Side-chain changes in a minibinder against a DjlA domain protein

The target was the co-chaperone DjlA N-terminal domain-containing protein from a Rhodospirillaceae bacterium.

Target sequence: MAGFFDVLISHSNKNKSRAEQFSVLKATMAGAALISMADNDLKRGERYATQKLIQKVTGSKLYREDDGMGLFEDYIKKLQNDRTTATTEILNDIAAVKDSPEDATMVIVLCKTISSADRDICPEELTCLDQICTLLELDCAAIKAIKVPDF

Starting binder sequence: QYKINVNKLQLLLLLLAIAHQLDKIRKAMKNGSSAKKIKKLIKKLKKFIEEAKEAIKELEEEEEAAS

The predicted pose of the binder on its target:
Amino acid sequence: MAGFFDVLISHSNKNKSRAEQFSVLKATMAGAALISMADNDLKRGERYATQKLIQKVTGSKLYREDDGMGLFEDYIKKLQNDRTTATTEILNDIAAVKDSPEDATMVIVLCKTISSADRDICPEELTCLDQICTLLELDCAAIKAIKVPDF
Amino acid sequence: QYKINVNKLQLLLLLLAIAHQLDKIRKAMKNGSSAKKIKKLIKKLKKFIEEAKEAIKELEEEEEAAS
């Protein structure tokens, strides 16, 4: 049914402990929320499309669906309440995967895929991607060069 | 140390897109979608396949250069 994200997540989670798998999920939801709120406004259409894609990401056999949706919605609420404090928490949660370049790459690609779900990526979202790539010490040019297929 | 291989990552994304597109075509056929709609879905599948062939070619060239 939603095989694209299931295959991608299963590939990333091979030979990982449950705690490591949750860190990847949490980092992905944190990054998706930060990028989705890059211009301080989550429009209704963007919210719906992003939630549908996050449901696909979290609907895999490896994660319970409500775990991912709950994480994403919690980060959104925190960003709406106090953006500065929420951003610090989000970047700390994303940094948890920093020591695994494979996991870090997976996180940023999933974030890019989720944020591109129903629209072209805007300058504010690109700035957030740059911030996350730099935090994770990844090749930001390579990440930006990847073309997310039109689903 | 961990270097992102753009062509490998691009190929992985395209292979996942192909699998997803095949599922969309299968569902459209099951639901009795028009021939025109199915033809558009197949055209998009062909585009993904051509892009994947290009990524494979780049990976083969990288392996030859490394040997």

All structures and effects on binding were predicted by computer rather than measured.

Trial 1. The p.Ala17Ile change, in the binder's first helix, lowered predicted affinity for the target. Neither version could be placed on the target with confidence, so contacts could not explain the loss. The starting design remained the reference, the best design so far, on which each new change was made.

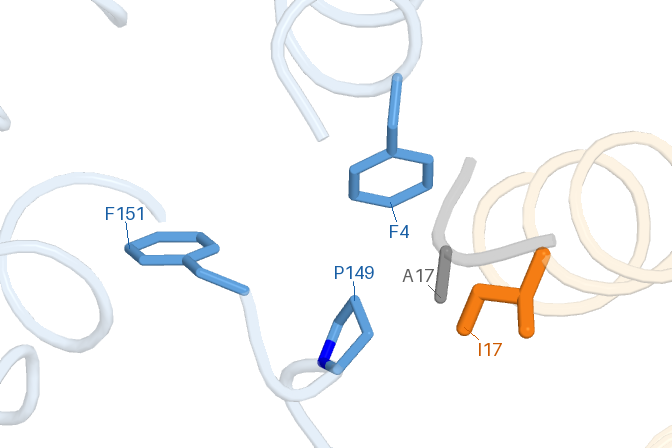
The p.Ala17Ile change, with the old side chain in gray, the new one in orange, and target Phe4, Pro149 and Phe151 in blue. Dashes in these pictures mark polar contacts in a single prediction; only those that persist from model to model count as bonds in the text.

Trial 2. For p.Tyr2Phe, the predicted binding outlook was neutral. The change removed a hydroxyl group from the binder's N-terminal loop, but there was still no reliable model of the complex in which to interpret it. The reference kept Tyr2.

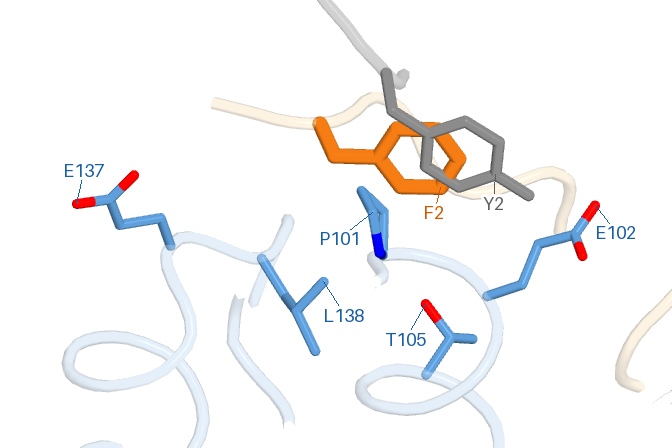
The p.Tyr2Phe change, with target Pro101, Glu102, Thr105 and Leu138.

Trial 3. The p.His20Phe change gave a far better predicted binder. A well-defined complex emerged, in which the new ring on the first helix lay against target Lys56 and Phe151. A nonpolar side chain probably suited the lysine's hydrocarbon stem and the target's phenyl ring better than polar histidine had. This variant became the reference.

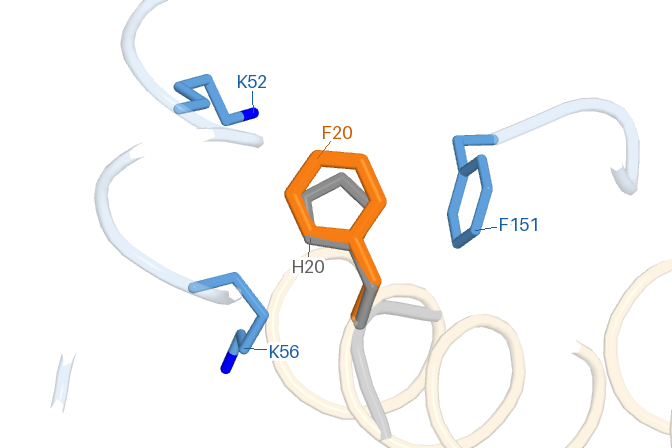
The p.His20Phe change, with target Lys52, Lys56 and Phe151, and the old binder superimposed on the new pose.

Trial 4. The p.Lys44Tyr variant was predicted to bind far less strongly than the reference. From the binder's second helix, Lys44 had rested against target Asp150, forming a salt bridge with its side chain and a hydrogen bond to its backbone. Tyrosine made no lasting contact, suggesting that the site needed lysine's positive charge and flexible reach. Lys44 was retained.

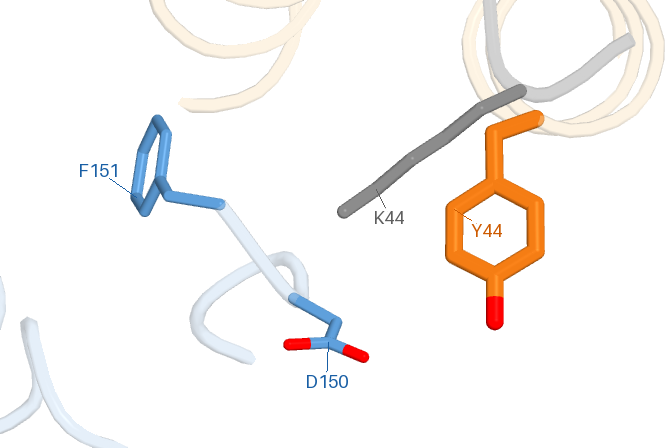
The p.Lys44Tyr change, with target Asp150 and Phe151.

Trial 5. The p.Asp23Lys change compromised predicted affinity. Asp23, in the binder's first helix, had formed a salt bridge with target Lys56, whereas the new lysine touched target Met1. Reversing the charge probably turned an attraction into a repulsion, and the change was discarded.

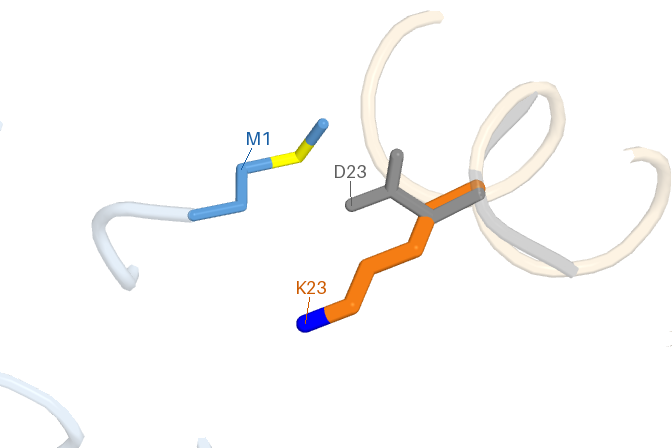
The p.Asp23Lys change, with target Met1, and the old binder superimposed on the new pose.

Trial 6. For p.Leu9Gln, p.Leu13Met and p.Phe48Leu together, the computed binding outlook was strongly negative. In the binder's first helix, Leu9 had contacted target Met106 and Ile146, and Leu13 target Val109 and Pro149. Phe48, in its second helix, had only grazed target Pro149 and Asp150. The variant had no dependable placement and was dropped. Polar glutamine on a hydrophobic patch was a plausible cause, although its effect was not isolated.

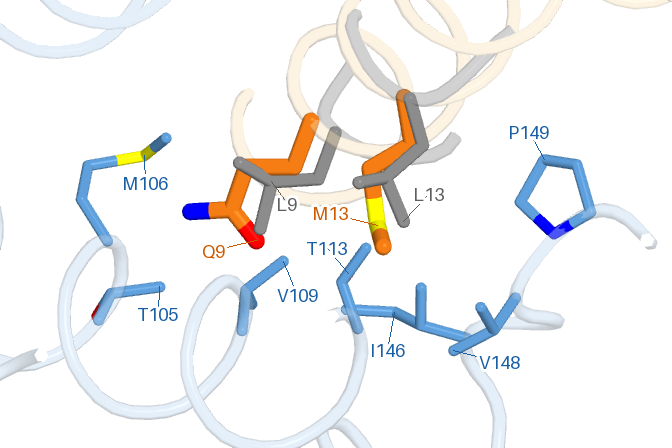
The p.Leu13Met and p.Leu9Gln changes, superimposed on the earlier pose, with target Met106, Val109, Ile146 and Pro149.

Trial 7. The p.Val6Ile change gave a worse predicted binder. Near the start of the first helix, isoleucine preserved valine's contact with target Ala142 and also reached target Ile146. These contacts did not explain the loss, a reminder that touching more of the target need not help. The reference kept Val6.

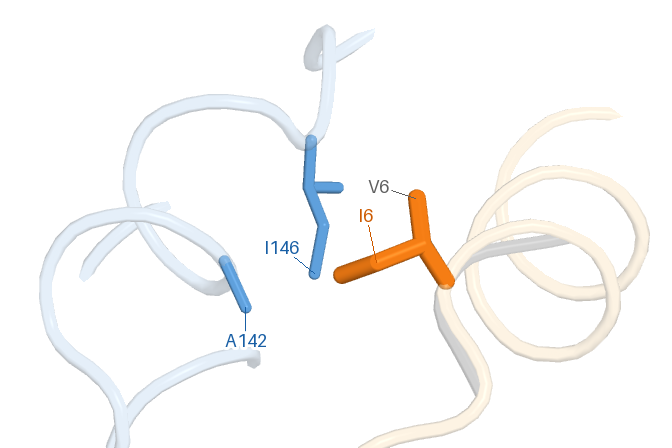
The p.Val6Ile change, with target Ala142 and Ile146.

Trial 8. The variant carrying p.Ile4Thr, p.Leu16Gln and p.Ala17Lys was expected to bind far less strongly than the reference. Binder Ile4, in the loop, had nestled against target Thr105, Ala142 and Ile143. On the first helix, binder Leu16 had met target Phe4, and binder Ala17 target Pro149 and Phe151. Each change put a polar or charged group at a largely nonpolar contact, which together may explain why no reliable complex remained. None was kept.

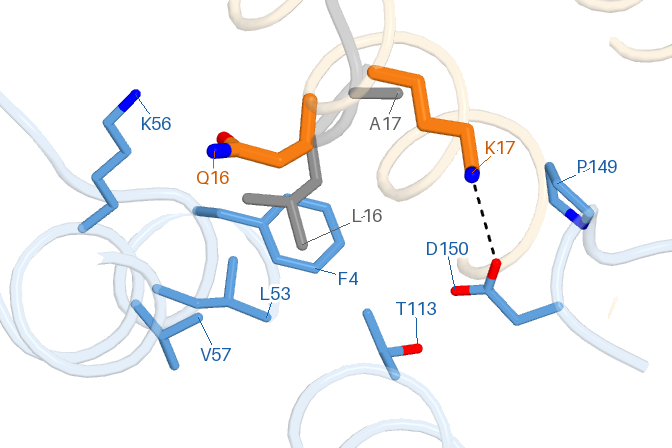
The p.Leu16Gln and p.Ala17Lys changes, with target Phe4, Leu53, Val57, Pro149 and Asp150.

Trial 9. Together, p.Ile4Val, p.Gln10Arg and p.Phe48Ser reduced predicted affinity. The shorter valine lost the packing of binder Ile4. On the first helix, arginine kept glutamine's hydrogen bond to the backbone of target Lys147 but no longer lay against that residue, while binder Ser48 merely brushed target Asp150. The binder also shifted, making new contacts with target Val109, Ile146 and Asp150 as its N-terminal end released target Pro101, Leu138 and Asp139. Loosening of the loop may have outweighed those gains, and the reference stood.

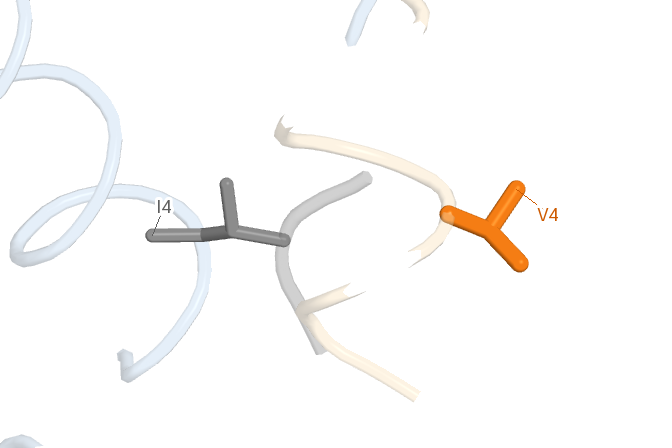
The p.Ile4Val change, with the old binder superimposed on the new pose and no target residue near enough to show.

Trial 10. For p.Leu12Phe, the predicted binding outlook was positive. Leucine at this first-helix position had touched target Leu8 and His11, whereas phenylalanine lay against target Phe4 and Leu8. Binder Ile4 also reached target Leu138, and binder Leu9 target Val109. The larger, aromatic side chain probably filled this hydrophobic site better, and the variant became the reference.

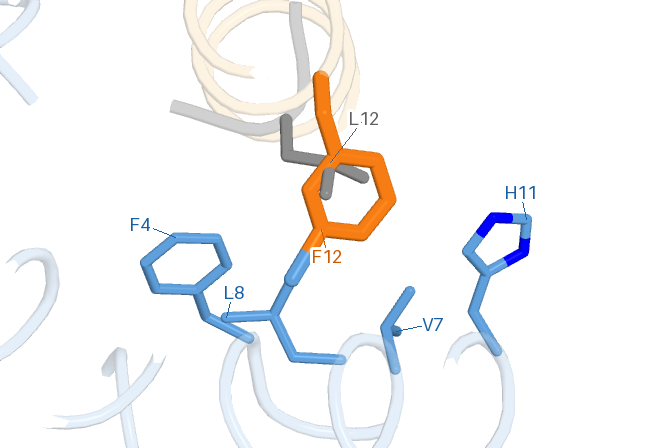
The p.Leu12Phe change, with target Phe4, Val7, Leu8 and His11.

Trial 11. Combining p.Lys3His, p.Ala19Ser and p.Phe48His gave a better predicted binder. Position 3, in the binder's loop, had no persistent contact before or after. Binder Ser19, on the first helix, hydrogen-bonded to target Lys56, which alanine's methyl group could not do. Binder His48 replaced a glancing contact with a hydrogen bond to the backbone of target Asp150, and binder Leu13 now reached target Thr113. The new hydrogen bonds plausibly helped, though no single change could be credited. All three entered the reference.

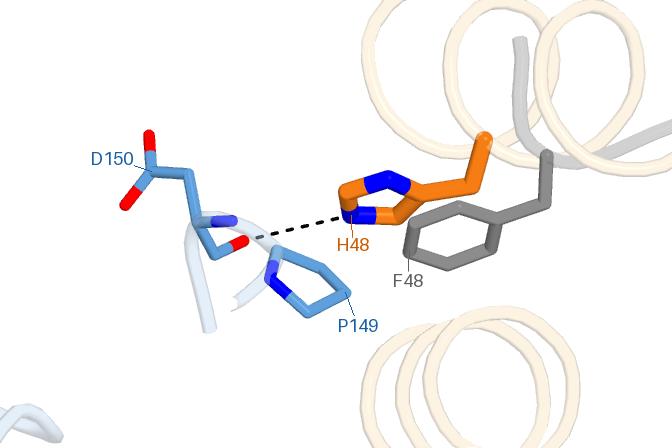
The p.Phe48His change, with target Pro149 and Asp150.

Trial 12. The p.Phe20Val variant was predicted to bind about as strongly as the reference. Valine gave up target Lys52 and Leu53 but still touched target Lys56 and Phe151. Read alongside trial 3, this suggested that nonpolar character mattered more here than size or aromaticity. The reference kept Phe20.

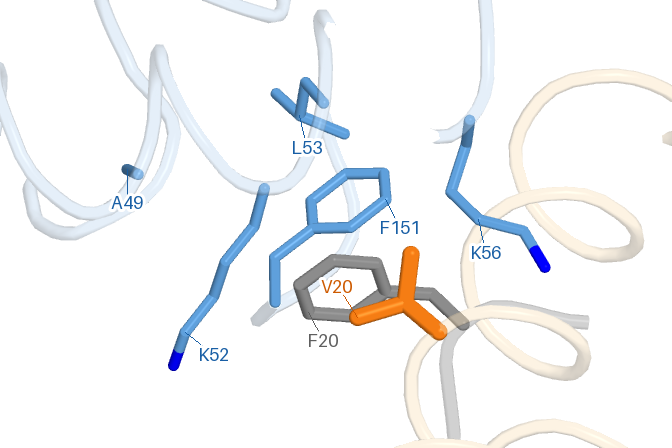
The p.Phe20Val change, with target Lys52, Leu53, Lys56 and Phe151.

Trial 13. The changes p.Gln1Ser, p.Ile25Val and p.Lys30Arg left predicted affinity about the same. These positions, at the binder's N terminus and in its first helix, made no sustained contact with the target in either version, which probably explained their tolerance. The changes were not carried forward.

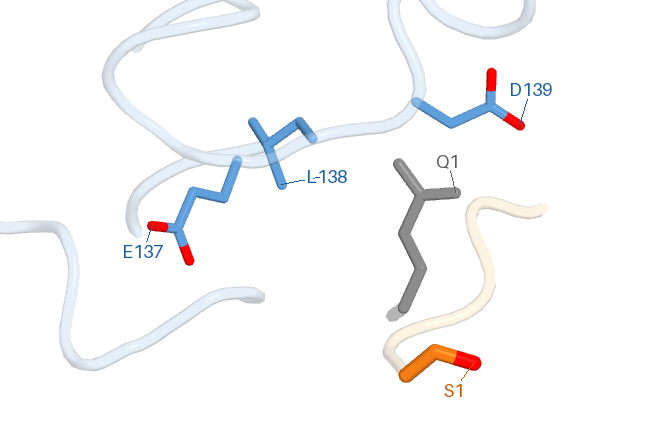
The p.Gln1Ser change, with target Glu137, Leu138 and Asp139.

Trial 14. For p.Tyr2Pro, the modelled binding outlook was negative. Proline touched target Pro101, as tyrosine had, but binder Leu9 parted from target Val109 and binder Phe12 from target Met106. Proline's constrained backbone may have altered the loop and disturbed the seating of the adjoining helix. Tyr2 was retained.

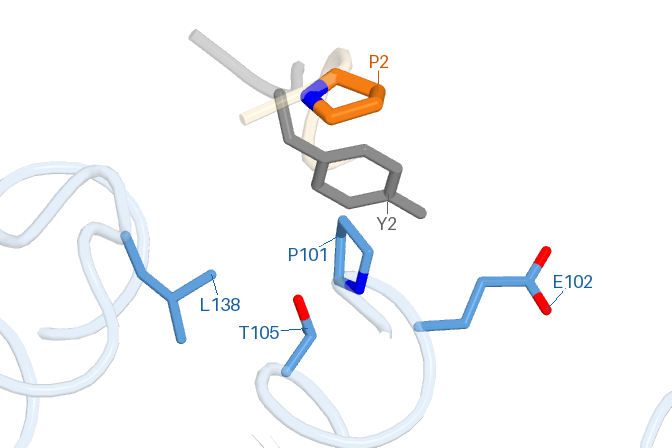
The p.Tyr2Pro change, with target Pro101, Glu102, Thr105 and Leu138.

Trial 15. Combining p.Gln10Asp, p.Phe12Ile and p.Ala17Leu gave a far worse predicted binder. Binder Gln10 had hydrogen-bonded to the backbone of target Lys147, binder Phe12 had sat among target Phe4, Leu8, Met106 and Leu110, and binder Ala17 had faced target Pro149 and Phe151. The variant could not be positioned reliably. Shorter reach at position 10, poorer filling at 12 or crowding at 17 could each have contributed, and the reference stood.

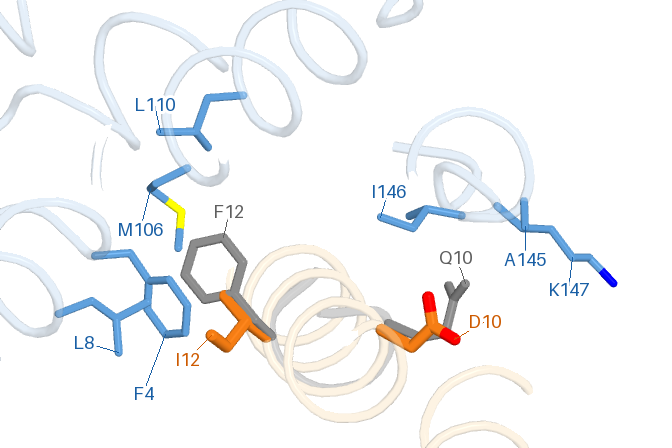
The p.Phe12Ile and p.Gln10Asp changes, superimposed on the earlier pose, with target Phe4, Leu8, Met106, Leu110 and Lys147.

Trial 16. The variant carrying p.Leu41Ala, p.Lys43Glu and p.Glu50Asp was expected to bind about as strongly as the reference. None of these second-helix positions engaged the target consistently, before or after, which was probably why even a charge reversal mattered little. The changes were not adopted.

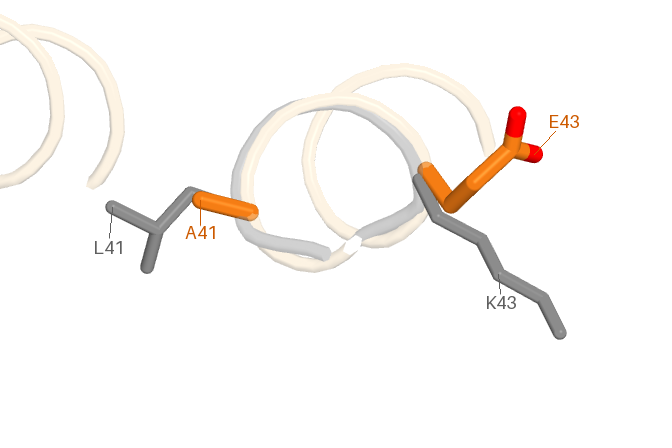
The p.Leu41Ala and p.Lys43Glu changes, with no target residue near enough to show.

Trial 17. The p.Asp23Leu change weakened predicted affinity. The salt bridge to target Lys56 disappeared, and leucine found no stable partner. Binder Ser19 also lost its hydrogen bond to that lysine, while binder Phe12 and Leu13 separated from target Phe4 and Thr113, respectively. Since both a positive and a nonpolar replacement fared worse, the negative charge probably mattered. Asp23 was retained.

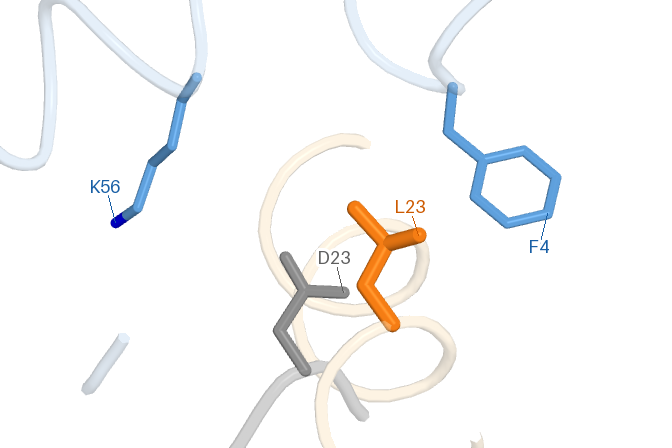
The p.Asp23Leu change, with target Phe4 and Lys56.

The best design overall was the reference established in trial 11, carrying p.Lys3His, p.Leu12Phe, p.Ala19Ser, p.His20Phe and p.Phe48His. It was predicted to bind far better than the starting design, and its interface was modelled with confidence.

Final binder sequence: QYHINVNKLQLFLLLLAISFQLDKIRKAMKNGSSAKKIKKLIKKLKKHIEEAKEAIKELEEEEEAAS

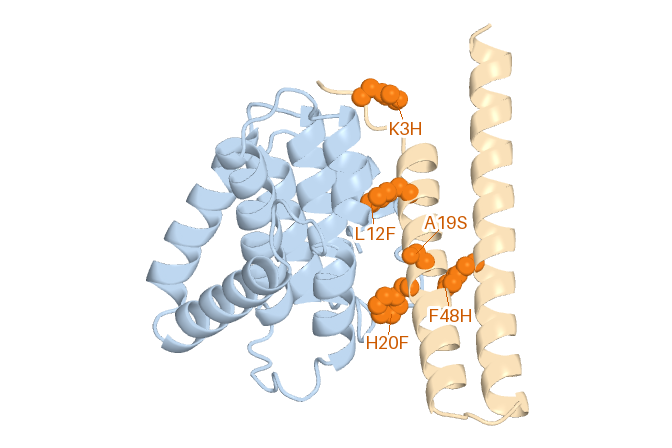
The whole final complex, with the target in pale blue, the binder in pale orange, and the side chains that differ from the start as orange spheres.

The predictions favored a binder whose first helix presented a hydrophobic face to the target. The clearest preferences were for a nonpolar residue at position 20, either phenylalanine or valine, against target Lys56 and Phe151, and for phenylalanine over leucine at position 12, beside target Phe4 and Leu8. Binder Leu9, Leu13, Leu16 and the small Ala17 extended this face, with Ile4 in the loop and a hydrogen bond from Gln10 alongside, although the evidence for these came mainly from combined changes.

Around that face, the predictions favored complementary charges: aspartate at binder position 23 for target Lys56, and lysine at 44 for target Asp150. Binder Ser19 and His48 offered hydrogen bonds to the same partners and were favored as part of a group. The models argued against removing either salt bridge, placing proline at position 2 or isoleucine at 6 and, less conclusively, enlarging position 17 or making the hydrophobic face polar. Changes confined to positions outside the interface made little predicted difference.